# A nanobody against an actinomycete helix-turn-helix protein

## The starting interface

We begin with a 119-residue nanobody that reaches its target, a helix-turn-helix protein from Actinomycetes, with all three CDR loops.

The target: MARPARPHPRDLTQSWPDTPSTSAVGEVARLFSLNLRAAIGERSLRAAATACELSHVTLASILDGRAWPDLETIAKLEHGLQTRLWPTA

The starting design: QVKLQESGGGLVQPGGSLRLSCASSVPVSSLFYVGWYRQAPGKQRELVAGINSLGSTSYADSVKGRFTISRDDAKNTVFLQMNSLTTEDTAVYYCNADYIGGEDTGEYWGQGTQVTVSS

Here is the predicted structure of the unmutated complex.
């Protein structure tokens, strides 16, 4: 029997991204996405993706809660936007 | 698919005003970013003004204080108010949006509207 696919971050909230998750990892992803949205600021999605050396599809997927960013992607985001995105406890 | 339609361009004398409209087939509040770009003959397309989904705005230095971008969620439209126009503002103006919505995620452009500033 094949294992079910890993849920996307948005599947761990009732309404992505505004509704808090009861899942600890889901809540980290939600708060990360909110920090990311704030850090992008006034930029277009394309300008933000260029600054981070990522495709705009990758950046959009993270914002939409349809991807789990790996460590390399998080590093690119934080470096390109010159801010920490990981939520503080 | 997101569709964008510009209107409001035309011929105007220097010092005059125009208001451009960008109508969207999806709620404008759902667009991550909307930008107005312009392209004069023989020149590269340049960003003029932008507004994000949170209502924050930005402007090119050449238009600050003369142009205002705004969003009207009830009319489902993004506007560009252009005051104190000069011949240097003559261009085709394009509406551009970033949309995040699953398989429709992408960048979308309108067909453009001509603005001509001439005496």
């Amino acid at each position: 029997m094949a294992r079910p696919a890993r849920p996307h971050p948005r599947d761990l909230t009732q309404s992505w991204p505004d509704t808090p998750s009861t899942s600890a990892v889901g809540e980290v992803a939600r708060l990360f996405s909110l920090n990311l949205r704030a850090a992008i600021g006034e930029r277009s999605l394309r300008a933000a993706a260029t600054a981070c050396e990522l495709s705009h599809v990758t950046l959009a997927s993270i914002l939409d809660g349809r991807a789990w960013p790996d460590l390399e992607t998080i590093a690119k985001l934080e470096h390109g936007l010159q801010t920490r995105l990981w939520p503080t406890a | 698919q997101v569709k964008l339609q510009e209107s409001g361009g035309g011929l105007v004398q220097p010092g005059g005003s125009l208001r451009l409209s960008c109508a969207s087939s999806v709620p404008v509040s759902s667009l991550f970013y909307v930008g107005w770009y312009r392209q004069a003959p023989g020149k590269q397309r340049e960003l003029v003004a932008g507004i994000n989904s949170l209502g924050s705005t930005s402007y090119a230095d050449s238009v600050k204080g003369r142009f205002t971008i705004s969003r009207d969620d009830a009319k489902n439209t993004v506007f560009l108010q252009m005051n104190s126009l000069t011949t240097e503002d003559t261009a085709v103006y394009y509406c551009n949006a970033d949309y995040i919505g699953g398989e429709d995620t992408g960048e979308y452009w309108g067909q453009g509207t001509q603005v001509t500033v001439s005496s």

Numbering runs sequentially along each chain, without an antibody scheme. Every structure and effect on binding here comes from prediction, not from the laboratory.

In CDR1, Phe32 rests on the target's Arg37, Ile40, Leu45 and Leu63, while Tyr33 lies against the target loop at Arg43 and Ser44. In CDR2, Asn52 hydrogen-bonds to the backbone of Gly41 in that loop, and Ser53 and Leu54 meet the helical Arg37. In CDR3, Asp98 hydrogen-bonds to the target's Leu45 backbone, Glu107 forms a salt bridge with Arg46, and Ile100 sits on a helical patch of Leu45, Ala60, Leu63 and Asp64.

## Around the target's Arg37 and Arg46

Our first design, Y33R with S53D, scores as a predicted gain in affinity. The binder's Arg33 stays against Ser44, gives up Arg43, and hydrogen-bonds to the Glu42 backbone. Asp53 turns serine's hydrogen bond with Arg37 into a salt bridge. In CDR3, Ile100 leaves Leu63, but its backbone and Thr105 both gain hydrogen bonds to the target's Arg66. We cannot divide the credit between the mutations, and both enter the working design.

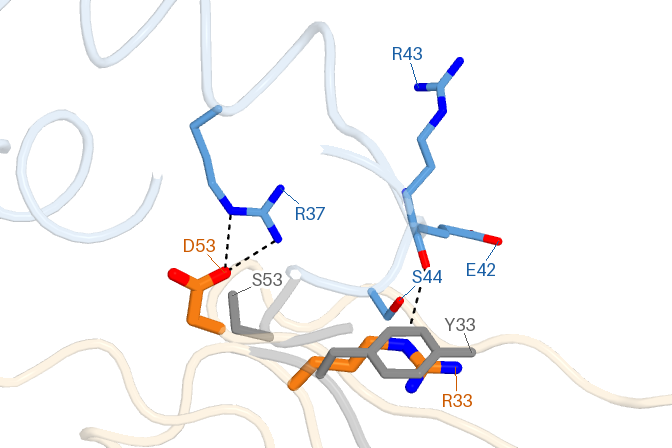
Y33R and S53D beside the target's Arg37, Glu42, Arg43 and Ser44, with old side chains gray, new ones orange and target residues blue. In every panel, a dashed line is a polar contact in that particular model; the text goes by what most predictions agree on, which may be fewer bonds.

At a quick look, D98S with Y99R seems to hurt predicted binding badly. The model cannot place this binder reliably. Asp98 held the target's Leu45 backbone, whereas Tyr99 had no stable contact, so I suspect the shorter serine, though the added arginine could also be responsible.

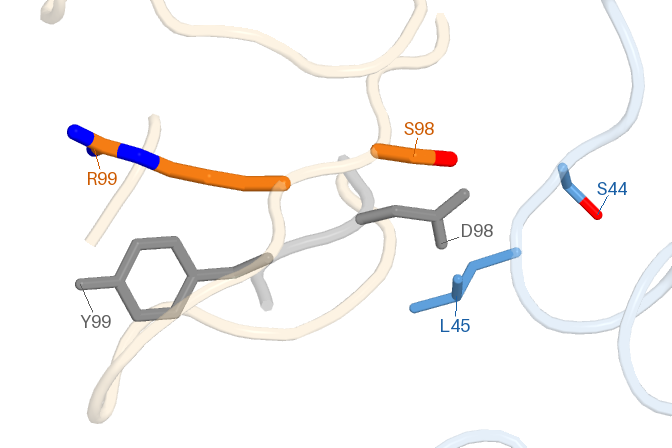
D98S and Y99R near the target's Ser44 and Leu45.

The predicted consequence of D53Y with E107Y is greatly weakened binding. No trustworthy arrangement emerges. The binder loses the carboxylates that paired with Arg37 and Arg46, but we cannot tell which replacement does the damage.

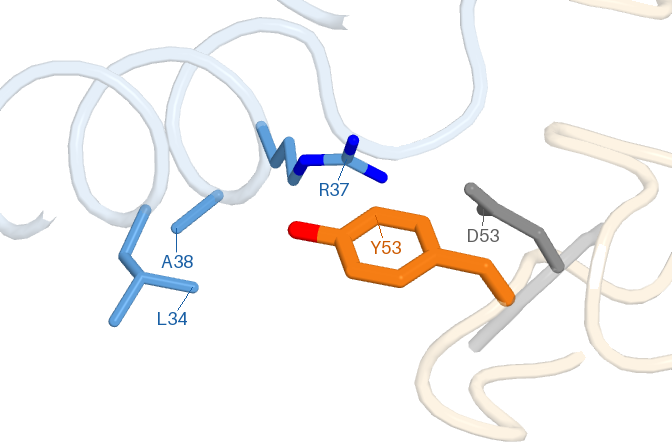
D53Y near the target's Leu34, Arg37 and Ala38.

Next we model N52D, and it appears to impair binding. In the working design, Asn52 only grazes the target's Arg37, Gly41 and Glu42. Asp52 keeps no steady contact, and the binder also loses Arg33's packing on Ser44 and Thr105's bond to Arg66. A carboxylate may be unwelcome near Glu42 and backbone carbonyls.

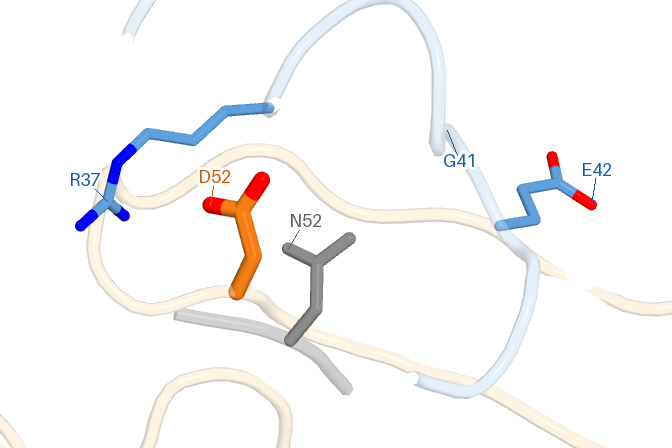
N52D beside the target's Arg37, Gly41 and Glu42.

## CDR3 and the hydrophobic patches

With E103D, predicted binding comes out about equal to the working design. Neither acid holds a lasting contact with the target, so shortening this CDR3 side chain plausibly matters little. We keep Glu103.

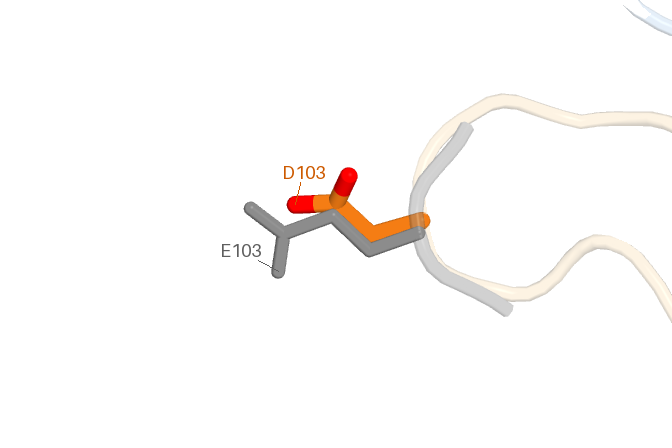
E103D, with no target residue close enough to draw.

With S56G and I100D introduced, computed affinity falls sharply. The model finds no convincing complex. Glycine removes the hydroxyl that bonded to the target's Glu42, while aspartate brings a negative charge to a largely nonpolar patch beside Asp64. Either could be costly.

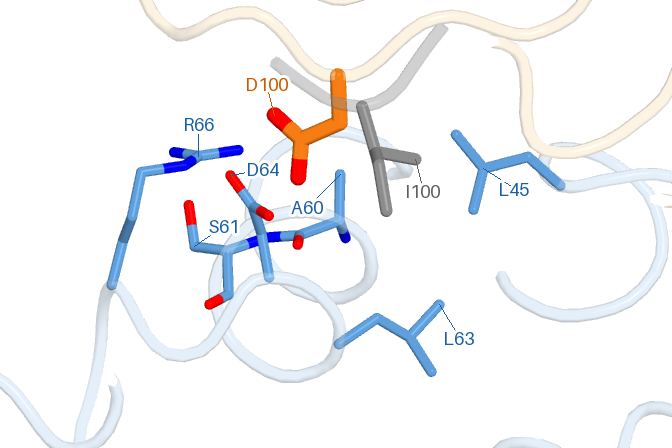
I100D laid onto the earlier design's pose, near the target's Leu45, Ala60, Ser61, Leu63, Asp64 and Arg66.

The I100L design scores as a large predicted loss in affinity. Leucine still touches Leu45, Ala60 and Asp64, but the backbone hydrogen bond to the target's Arg66 disappears. Perhaps moving the side chain's branch point shifts the loop. Hydrophobicity alone seems insufficient here.

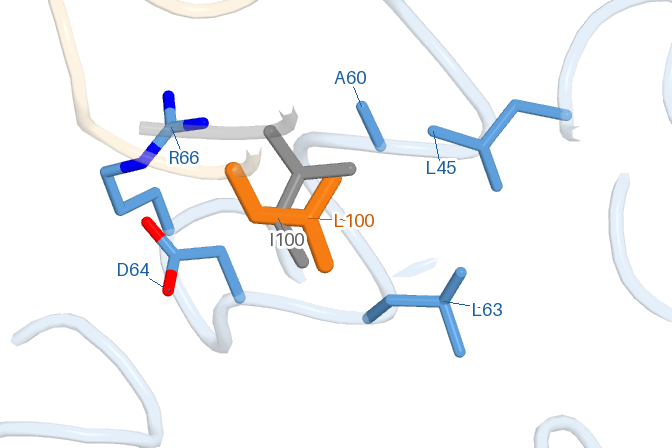
I100L against the target's Leu45, Ala60, Leu63, Asp64 and Arg66.

A quick check of R33L with I100L suggests it hurts modelled binding severely. This time the binder has no dependable placement. Leucine cannot supply Arg33's side-chain hydrogen bond to the Glu42 backbone, but I100L is already damaging alone, so we learn little about position 33.

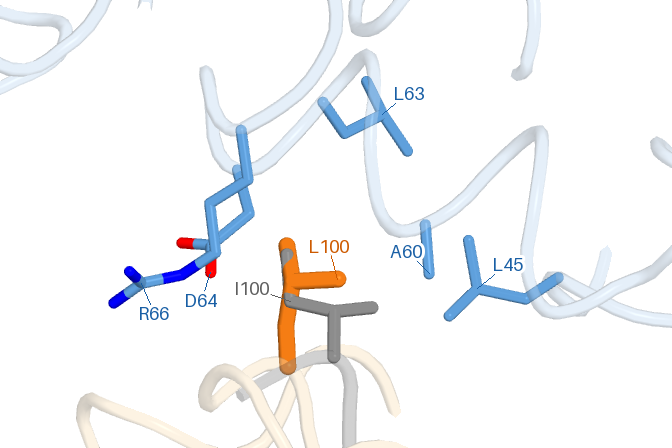
I100L in the double mutant, near the target's Leu45, Ala60, Leu63, Asp64 and Arg66.

For L54Y, the expected consequence is preserved binding. Tyrosine lies against the target's Arg37 just as leucine did, suggesting that either can cover the arginine's long side chain. Leu54 stays.

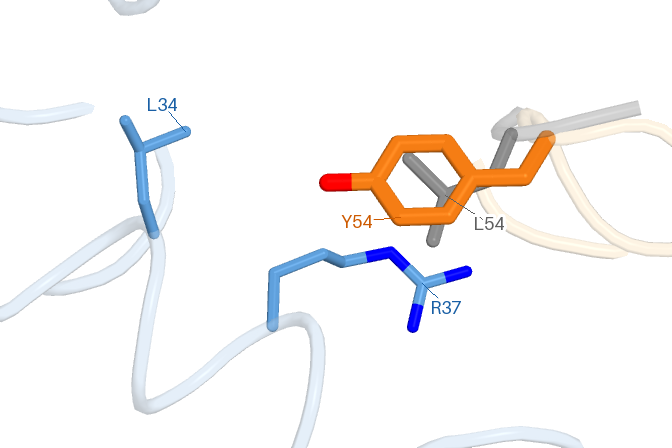
L54Y beside the target's Leu34 and Arg37.

When we model I100Y, it appears to impair binding greatly. Isoleucine's fit against Leu45, Ala60 and Asp64 gives way to an uncertain complex. A large, rigid ring may not fit this patch while leaving the backbone within reach of Arg66.

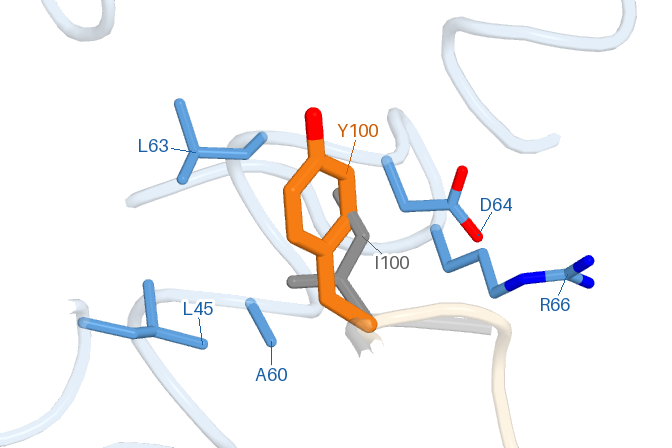
I100Y near the target's Leu45, Ala60, Leu63, Asp64 and Arg66.

## The Glu42 loop and its neighbors

With R33S, predicted binding comes out far weaker than for the working design. Serine loses both the bond to the Glu42 backbone and the packing on Ser44, and Ile100 regaining Leu63 does not compensate. This single mutation suggests that position 33 needs enough length to reach the target loop.

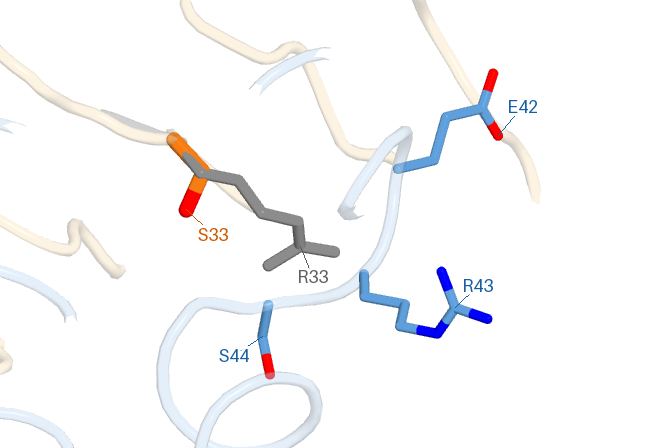
R33S beside the target's Glu42, Arg43 and Ser44.

With R33S and T105Y introduced, modelled affinity drops steeply. Ser33 again makes no steady contact. The binder's Thr105 touched Ala60 and bonded to Arg66, whereas tyrosine bonds to His56 and spreads over His56, Val57 and Ala60. Asp98 and Ile100 both leave Leu45, with Asp98 pairing with Arg46 instead. The new contacts do not rescue R33S, and tyrosine's own effect remains unknown.

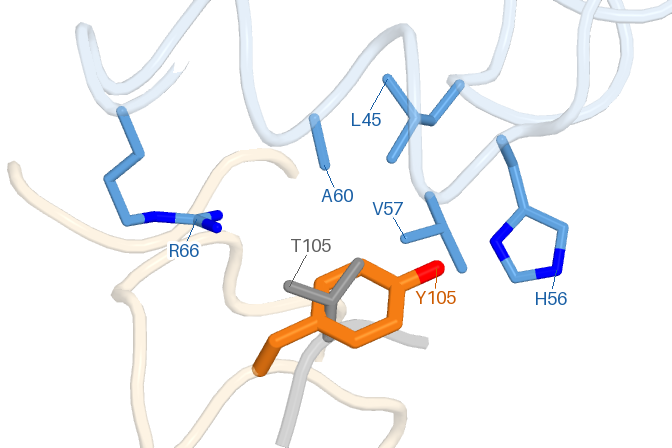
T105Y near the target's Leu45, His56, Val57, Ala60 and Arg66.

Scored against the target, R33E with D53N gives a large predicted loss in affinity. The model settles on no credible position for the binder. Glutamate cannot donate arginine's hydrogen bond and may repel Glu42, while asparagine gives up the salt bridge with Arg37. Their effects are not separable here.

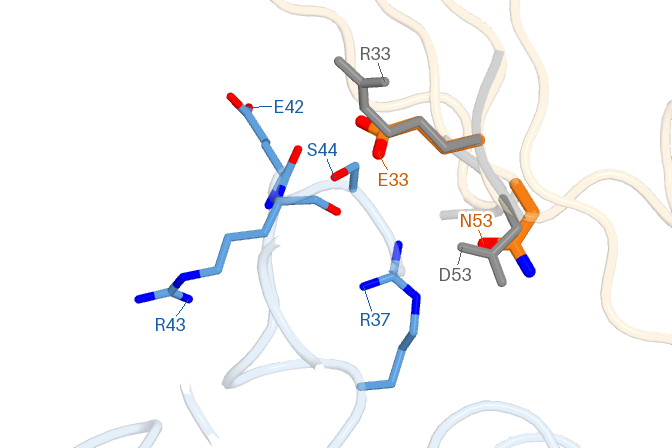
R33E and D53N laid onto the earlier design's pose, near the target's Arg37, Glu42, Arg43 and Ser44.

On a quick pass, S56T with I100M seems neutral for predicted binding. Thr56 loses serine's bond to Glu42. Methionine leaves Leu45 but keeps Ala60, Asp64 and the backbone bond to Arg66, perhaps because it is flexible enough to adapt. Elsewhere, CDR2 gains packing on the target's Leu34, Arg37 and Glu42, while the Phe32–Arg37, Thr105–Arg66 and Glu107–Arg46 contacts go. Neither mutation is carried forward.

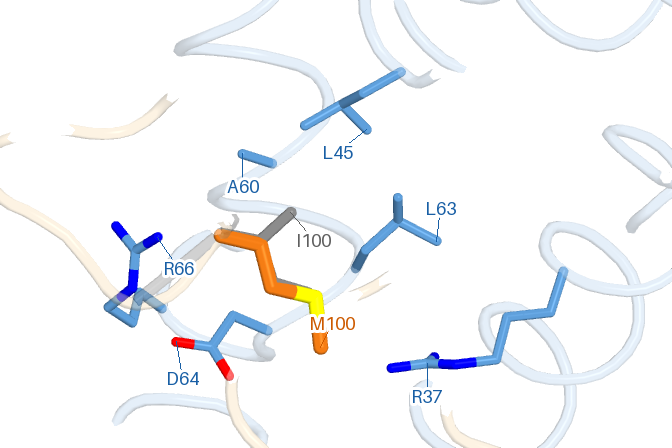
I100M with the target's Arg37, Leu45, Ala60, Leu63, Asp64 and Arg66.

The computed consequence of S58N is strengthened binding. The binder's Ser58 only brushed Glu42, whereas the longer asparagine settles against it, and Ile100 recovers its contact with Leu63. Fuller coverage of the target loop is a plausible reason. Asn58 joins the working design.

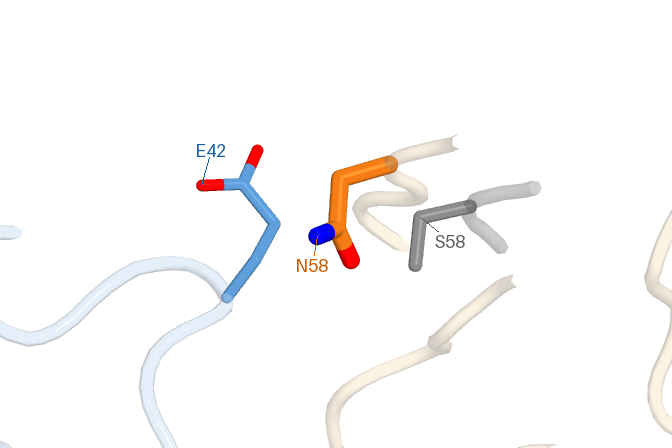
S58N beside the target's Glu42.

## The Arg37 helix and the CDR3 rim

Here we model D53Y with G101R, and the pair appears to enhance binding. Tyr53 replaces the salt bridge to Arg37 with packing, which suits an aromatic ring beside an arginine. Gly101 skimmed Asp64 and Arg66, and Arg101 only skims Asp64, though its charge might help. The binder's Arg33 gains Arg43 and Ser56 sits closer against Glu42, while the Phe32–Ile40, Leu54–Arg37 and Ile100–Leu45 contacts go.

Both mutations are kept, with the credit unresolved. Since Tyr53 is acceptable here, E107Y becomes the likelier culprit in their earlier pairing, although the background differs.

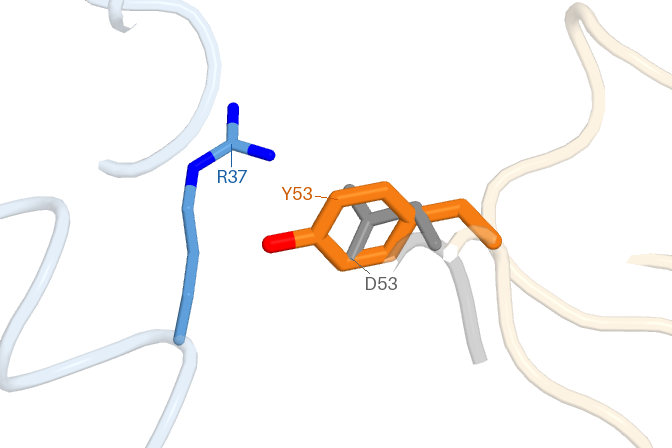
D53Y beside the target's Arg37.

With Y53E and G106A, predicted binding comes out about level with the working design. Glu53 restores a salt bridge to Arg37, Ala106 only grazes His56 as glycine did, and Phe32 regains Ile40. Charge pairing and aromatic packing seem comparable at position 53, so we keep the working design.

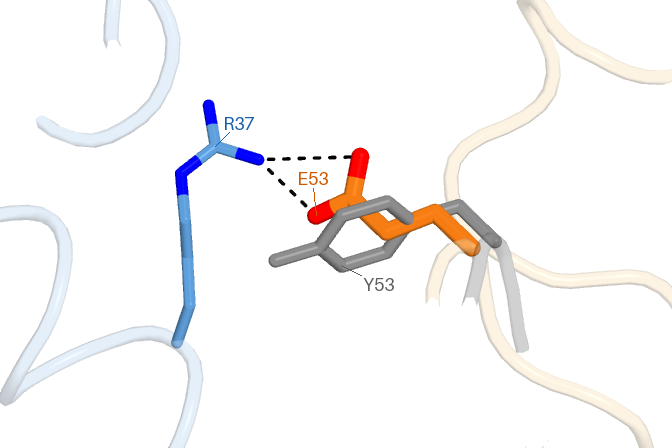
Y53E beside the target's Arg37.

## The whole interface

The best design carries Y33R, S53Y, S58N and G101R relative to the start. It is predicted to bind far better, with a confidently modelled interface.

Its sequence: QVKLQESGGGLVQPGGSLRLSCASSVPVSSLFRVGWYRQAPGKQRELVAGINYLGSTNYADSVKGRFTISRDDAKNTVFLQMNSLTTEDTAVYYCNADYIRGEDTGEYWGQGTQVTVSS

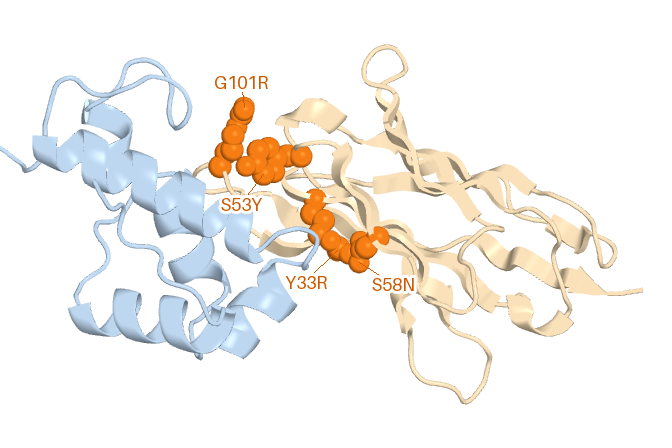
The final complex, with the target pale blue, the binder pale orange and side chains that differ from the start as orange spheres.

What does this target want? Along its Gly41 to Ser44 loop, the predictions favor reach and hydrogen-bond donors: arginine at binder position 33, asparagine at 52 and 58, and Ser56 alongside. Its Arg37 accepts either an acid or a tyrosine at position 53.

On the nonpolar surface, the predictions favor retaining Phe32 against Leu45 and Leu63, and Ile100 against Ala60, Leu63 and Asp64, with the backbone at 100 bonded to Arg66. Methionine is tolerated there in one pairing. Asp98, Thr105 and Glu107 complete the interface at Leu45, Arg66 and Arg46, though none is tested alone. Positions 54 and 103 tolerate the substitutions tried.

The predictions argue against serine at 33, aspartate at 52, and leucine or tyrosine at 100. They also counsel caution with a negative charge at 33 or 100, and with removing the acids at 98 and 107, changes seen only in pairs.